Scientist: A phenylalanine sits beside a proline on the surface of this cupin type-2 domain-containing protein from an Acidimicrobiaceae bacterium. We have a nanobody against that site, numbered sequentially rather than by an antibody scheme.

The target is MSRTEFDRIRTEGGYDEPYVVDFAVRGNPEMHAHPFDAVLLMTSGEFTLKFESNEQQMRAGDLCMVEAGTLHAEVCNAGEAIAIAAARPVSS

The starting nanobody is EVQLVESGGGVVQPGGSLRLSCAASGSTSGIYAMAWYRQAPGKQRELVALIMRSGRISSADSVKGRFTISRVNAKDTVYLQMNSLRPEDTALYYCYMYDLRNRRADDYWGQGTLVTVSS

This is the structural model for those sequences.
Amino acid sequence: MSRTEFDRIRTEGGYDEPYVVDFAVRGNPEMHAHPFDAVLLMTSGEFTLKFESNEQQMRAGDLCMVEAGTLHAEVCNAGEAIAIAAARPVSS
Amino acid sequence: EVQLVESGGGVVQPGGSLRLSCAASGSTSGIYAMAWYRQAPGKQRELVALIMRSGRISSADSVKGRFTISRVNAKDTVYLQMNSLRPEDTALYYCYMYDLRNRRADDYWGQGTLVTVSS
Repeated sequence: MSRTEFDRIRTEGGYDEPYVVDFAVRGNPEMHAHPFDAVLLMTSGEFTLKFESNEQQMRAGDLCMVEAGTLHAEVCNAGEAIAIAAARPVSS
Repeated sequence: EVQLVESGGGVVQPGGSLRLSCAASGSTSGIYAMAWYRQAPGKQRELVALIMRSGRISSADSVKGRFTISRVNAKDTVYLQMNSLRPEDTALYYCYMYDLRNRRADDYWGQGTLVTVSS
């Protein structure tokens, strides 16, 4: 997925301005949830995004959306896993 | 490292007001969201209010219209203005910060500040 397509999804979905994250540094390998929706586009490297019942390998060009309250973990065994990410608050 | 200190709790009568503060110290430039949570005796910790780096906010339905989250421009202090307090608002209130540099969420919980609403 291109950066242009990511920015369209982000803008249409009402997400805030994106930020750069490296899951090799910021990843939390323990199950957790956040109270906001997040969308990310991988730009380099790789990591495994784990959910309660499945997991998804994330590599450059892959997009993922994590809804507020969804339990997930970020497991990175690579030296980098860089993404552009954006968040939005939920209206409840 | 970032450290969080909550303050402003106390005992107040129903209908009263309190203003909670959360002061962050250390390297705060990576914080992109800040939240207030609460935990009443025998209940799970619940989200009360959230403020994004952009300034956009959300709050739990049970406090909407009564509580307002805000922050100072420098991102070092977050407030929770609590109006029209009810006995069910009695809880230990925790500040939490979502930081791009922090690997572990539990490192951003303080001891909390107690709010007691009673006649």

Colleague: That phenylalanine is the target's F36, which the binder's Y32, L50, M52 and Y98 surround. All structures and outcomes here are computed, so experiments could tell a different story.

Scientist: What happens with S58L and R101T?

Colleague: The pair is disfavored by the calculation. In CDR2, S58 only grazes the target's P89 and V90, while CDR3's R101 makes a backbone hydrogen bond to the target's R26. The variant has no reliable pose, and either swap could be responsible.

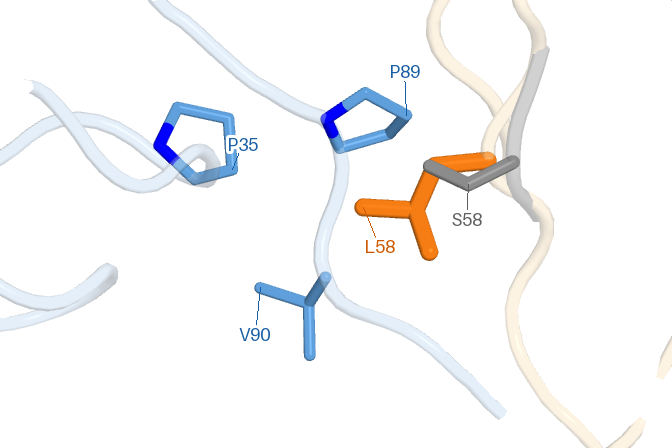
S58L near the target's P35, P89 and V90, with the old side chain gray, the new one orange and target residues blue. Each close-up shows one of several predicted models, with close polar atoms joined by dashes; the discussion ignores those that don't recur across predictions.

Scientist: And R56F with R103I?

Colleague: Predicted affinity is lower. R56 in CDR2 forms a salt bridge with the target's D16, hydrogen-bonds to its G14 backbone and rests on P89. R103 in CDR3 hydrogen-bonds to the target backbone at A24 and V25. Neither hydrophobic replacement can supply those bonds, though the new pose is uncertain.

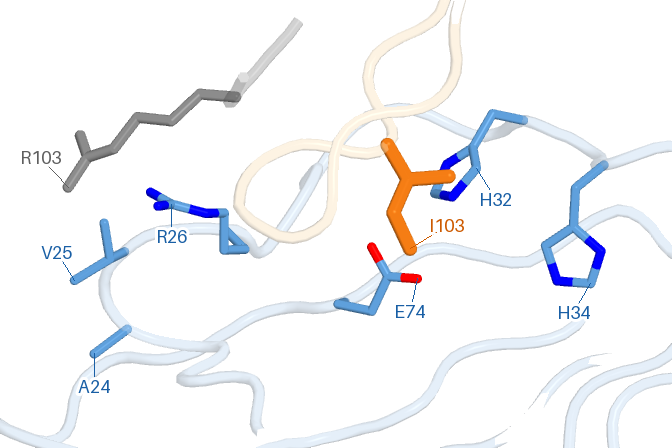
R103I laid onto the earlier pose, near the target's A24, V25 and R26.

Scientist: What about R56L with S58P?

Colleague: Predicted affinity is about unchanged. Both new residues lie against the target's P89. The salt bridge goes, as do contacts with its P35 and H34, but the binder's M52 and S54 gain contacts with D16, which may compensate.

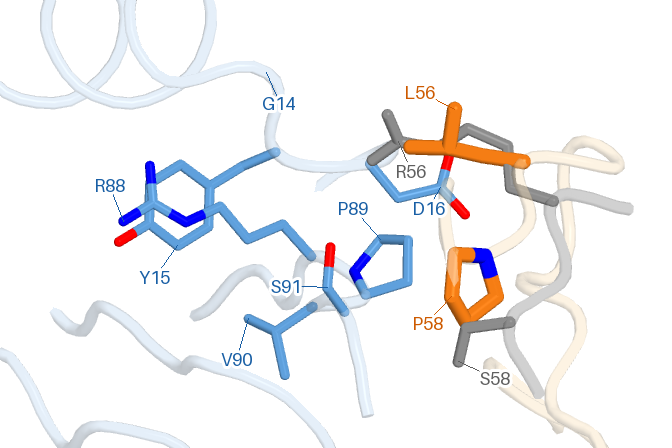
R56L and S58P near the target's G14, D16 and P89.

Scientist: How does S58L do alone?

Colleague: It is a poorer predicted binder, with no dependable pose. So leucine is a liability even without R101T, perhaps because it is too bulky beside the target's P89 and V90.

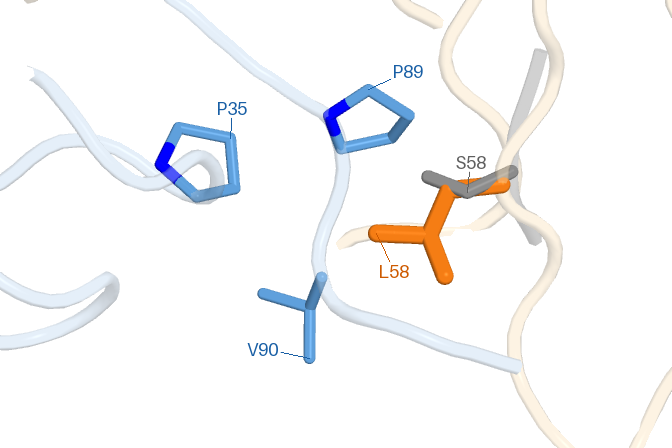
S58L beside the target's P89 and V90.

Scientist: And S58D?

Colleague: It is level by the score. Aspartate touches the target's V90, while the binder's R103 loses its hold on V25, possibly an even trade. The starting nanobody remains the best design so far.

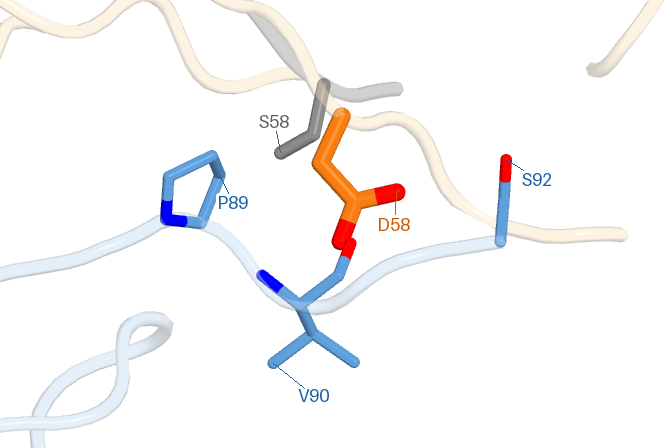
S58D near the target's P89, V90 and S92.

Scientist: What do Y32W and S54P do?

Colleague: That design is inferior by the score. Y32 in CDR1 sits against the target's Y19 and F36, and S54 in CDR2 hydrogen-bonds to its D16. Tryptophan may crowd the rings and proline has no hydroxyl, but no trustworthy pose emerges.

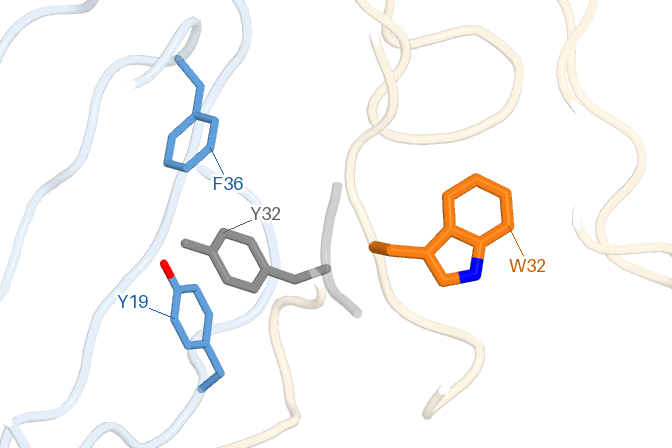
Y32W beside the target's Y19 and F36.

Scientist: How about R56Y with R103E?

Colleague: Predicted affinity is far lower, and the model cannot place the binder reliably. Both arginines that donate hydrogen bonds to the target's backbone are gone, and their separate effects are unclear.

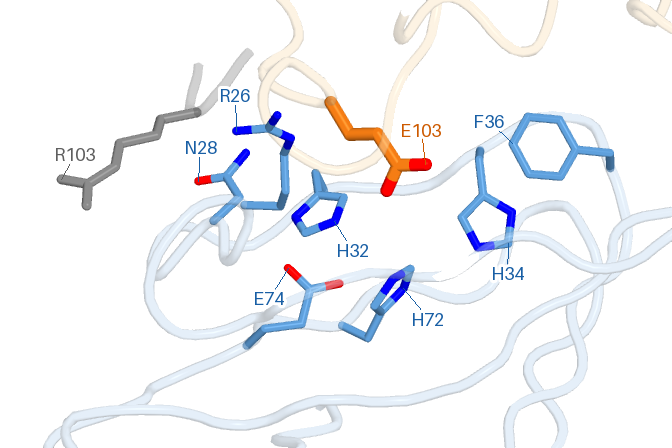
R103E laid onto the earlier pose, near the target's R26, H32 and E74.

Scientist: And L50D?

Colleague: The calculation disfavors it. L50 in CDR2 covers the target's P35 and F36. The new pose is uncertain, but burying a charge against those nonpolar rings is probably costly.

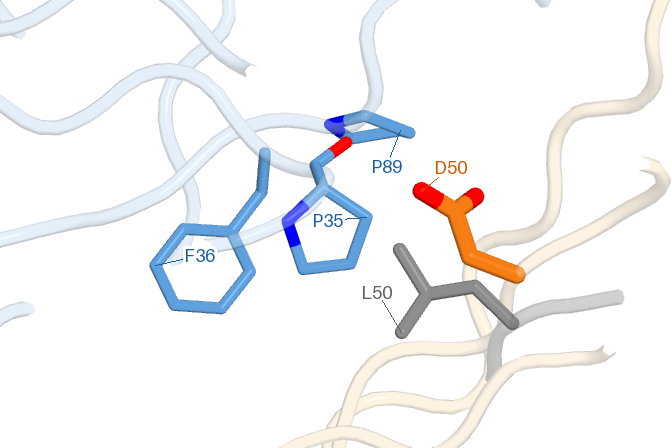
L50D near the target's P35 and F36.

Scientist: What does R56Y do by itself?

Colleague: It is a far poorer predicted binder, without a credible pose, so R103E isn't needed for such a drop. Leucine was tolerated here alongside S58P, which suggests a poorly fitting ring as well as the lost bridge to the target's D16.

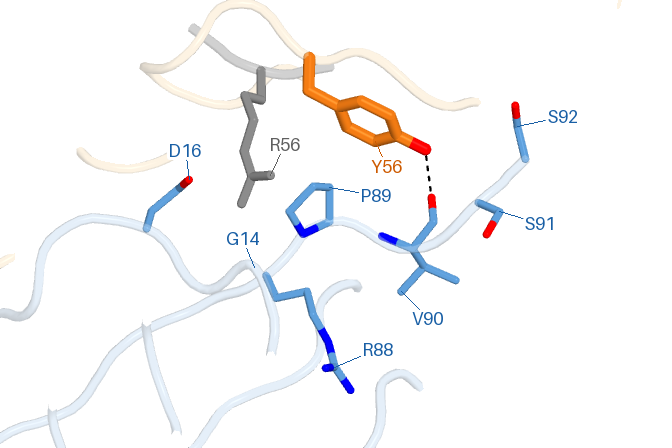
R56Y near the target's G14, D16 and P89.

Scientist: What about Y32L with R103A?

Colleague: The calculation favors it, making it the best design so far. L32 keeps the contacts with the target's Y19 and F36 and adds A87, perhaps fitting more snugly. A103 gives up arginine's hydrogen bonds and touches the target's R26. Both swaps carry forward, with credit unresolved.

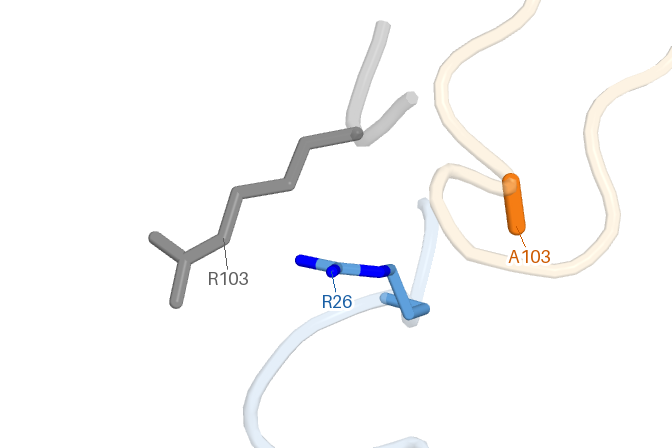
R103A beside the target's R26, with the old binder laid onto the new pose.

Scientist: And R53K on that background?

Colleague: The calculation is indifferent, so it isn't kept. Neither residue at this CDR2 position steadily touches the target, although the binder's R101 stops packing against R26.

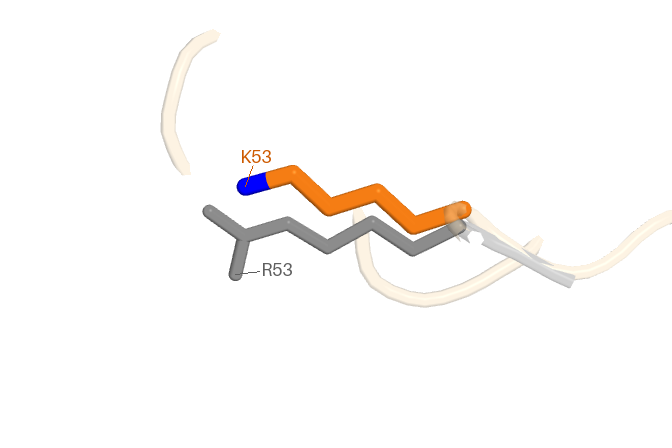
R53K, with no target residue close enough to draw.

Scientist: How do A33K and R101K fare?

Colleague: They are far inferior by the score, with no reliable pose. A33 in CDR1 sits against the target's F36, where a long, charged lysine may not fit. But R101, which contacts the target's R26, changes too.

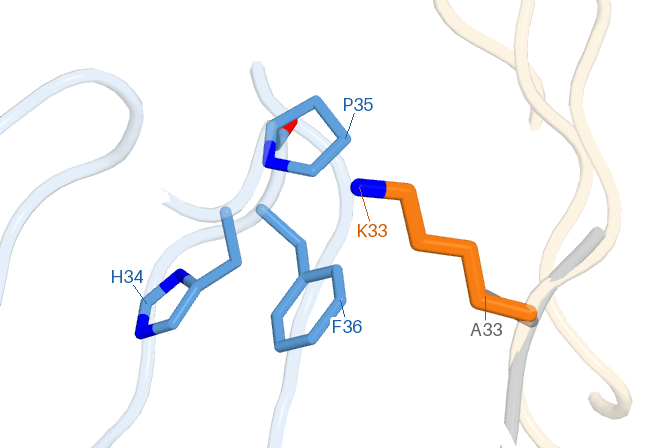
A33K laid onto the earlier pose, near the target's H34, P35 and F36.

Scientist: And M52E with S54N?

Colleague: The calculation strongly disfavors them and settles on no clear pose. M52 in CDR2 spans the target's F36, A87 and P89, a nonpolar patch that probably suits glutamate badly. Asparagine may also disturb S54's bond to the target's D16.

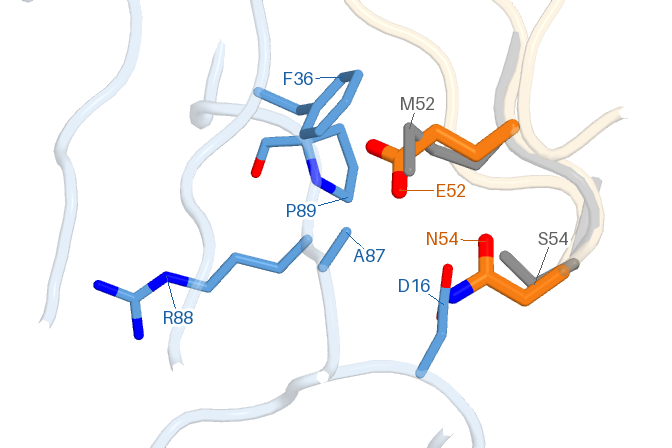
M52E and S54N laid onto the earlier pose, near the target's D16, F36 and P89.

Scientist: What about I31A with L50V?

Colleague: Predicted affinity is higher, and this becomes the best design so far. Position 31 in CDR1 makes no lasting contact either way. V50 keeps the target's P35 but leaves F36. The binder's S58 gains packing and a hydrogen bond at V90, and Y96 replaces Y98 on P35, while R101 releases R26. That suggests a small reseating, which either swap might cause.

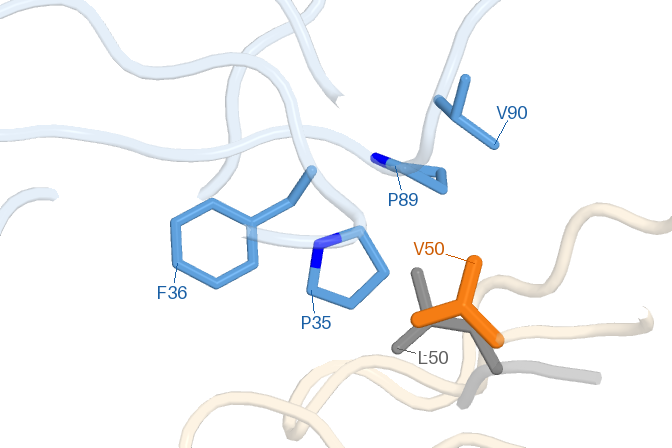
L50V near the target's P35, F36 and V90.

Scientist: And S54G with R104K?

Colleague: This is a poorer predicted binder. Glycine loses serine's hydrogen bond to the target's D16, and lysine loses CDR3's faint touch on its V25 and R26. The bond seems the larger loss, though it isn't isolated.

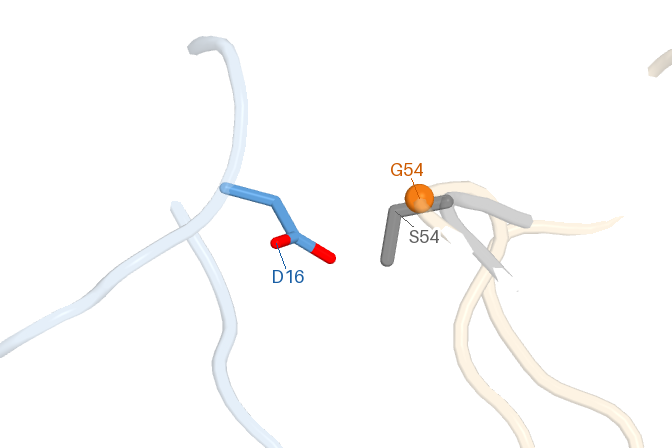
S54G beside the target's D16.

Scientist: How about R53V with Y96S?

Colleague: Predicted affinity is lower. R53 only brushes the target's Y19, and valine makes no steady contact. Serine gives up Y96's packing on the target's P35, the likelier cost. A new bond from the binder's K64 to the target's S92 backbone apparently doesn't compensate.

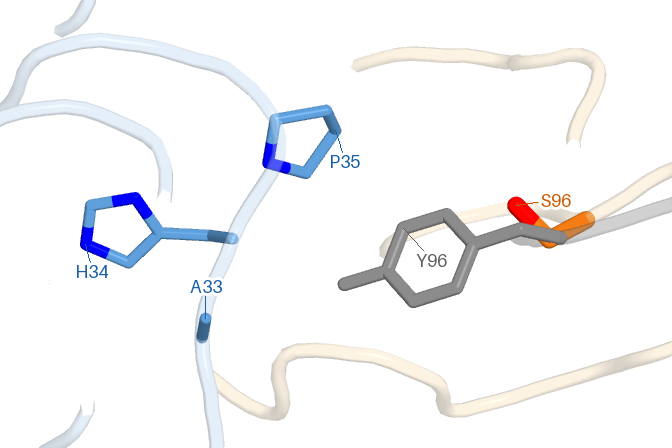
Y96S near the target's H34 and P35.

Scientist: What does A103R, restoring the original residue, do?

Colleague: It is superior by the score and becomes the best design so far. Alanine hardly reaches the target's V25 and R26. Arginine now lies along its V20 and V21, with a backbone-to-backbone hydrogen bond to D22, a different placement from the start. This hints that Y32L drove the earlier gain, although the background has since changed.

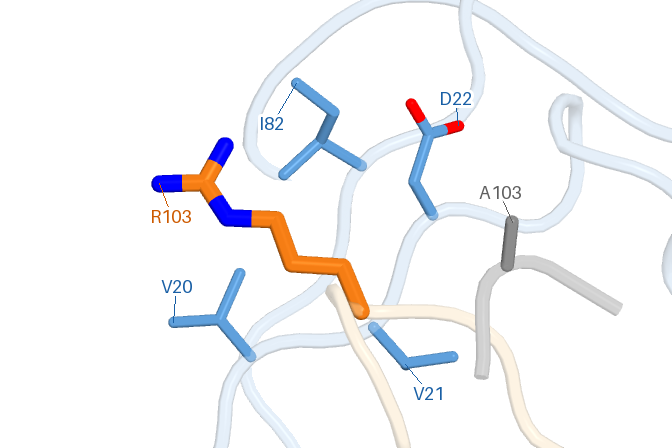
A103R near the target's V20, V21 and D22, with the old binder laid onto the new pose.

Scientist: And V50F?

Colleague: Predicted affinity is far lower. Phenylalanine keeps the target's P35 and adds P89, and the binder's A105 reaches V21. But M52 comes off the target's F36 and S58 stops packing on V90, so the ring seems to wedge its neighbors away.

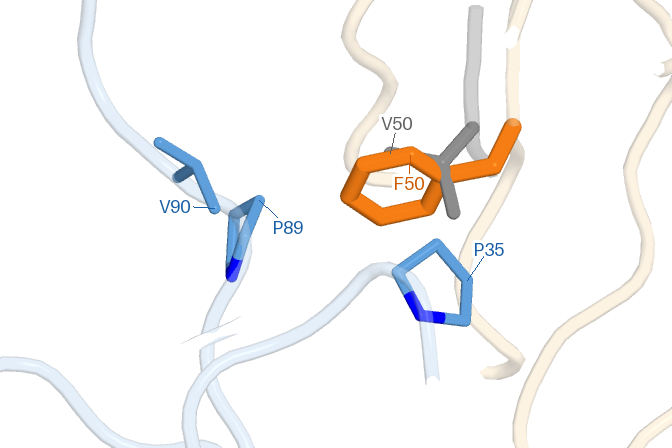
V50F near the target's P35, P89 and V90.

Scientist: Which design is best overall?

Colleague: The one carrying I31A, Y32L and L50V, with arginine back at 103. It is a far better predicted binder than the start, with a confidently modelled interface.

Its sequence is EVQLVESGGGVVQPGGSLRLSCAASGSTSGALAMAWYRQAPGKQRELVAVIMRSGRISSADSVKGRFTISRVNAKDTVYLQMNSLRPEDTALYYCYMYDLRNRRADDYWGQGTLVTVSS

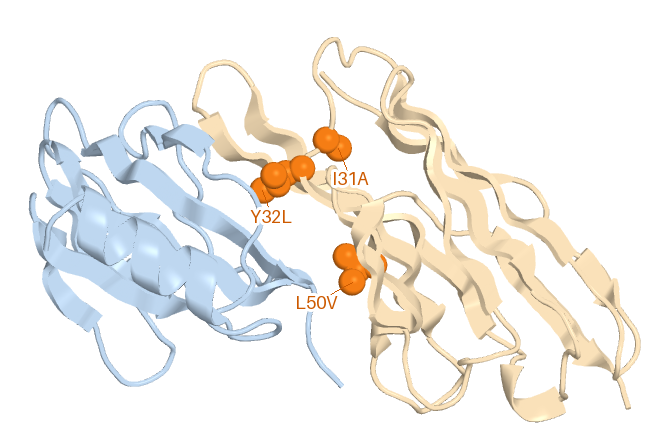
The final complex, with the target pale blue, the binder pale orange and side chains that differ from the start as orange spheres.

Scientist: So what does this target want?

Colleague: The predictions favor close-fitting hydrophobic cover for its F36, P35 and Y19. On the binder, that means modest aliphatic residues at 32, 47 and 50, alanine at 33, methionine at 52, tyrosines at 96 and 98, and leucine at 100. Around that core, they favor the binder's S54 and R56 facing the target's D16, S58 bonding to its V90 backbone, and R103 running along the strand from V20 to D22.

They disfavor aspartate or phenylalanine at binder position 50, tyrosine at 56 and leucine at 58. From paired swaps, and so less certainly, they also argue against charges at 33 or 52, tryptophan at 32, and shrinking 54 or 96.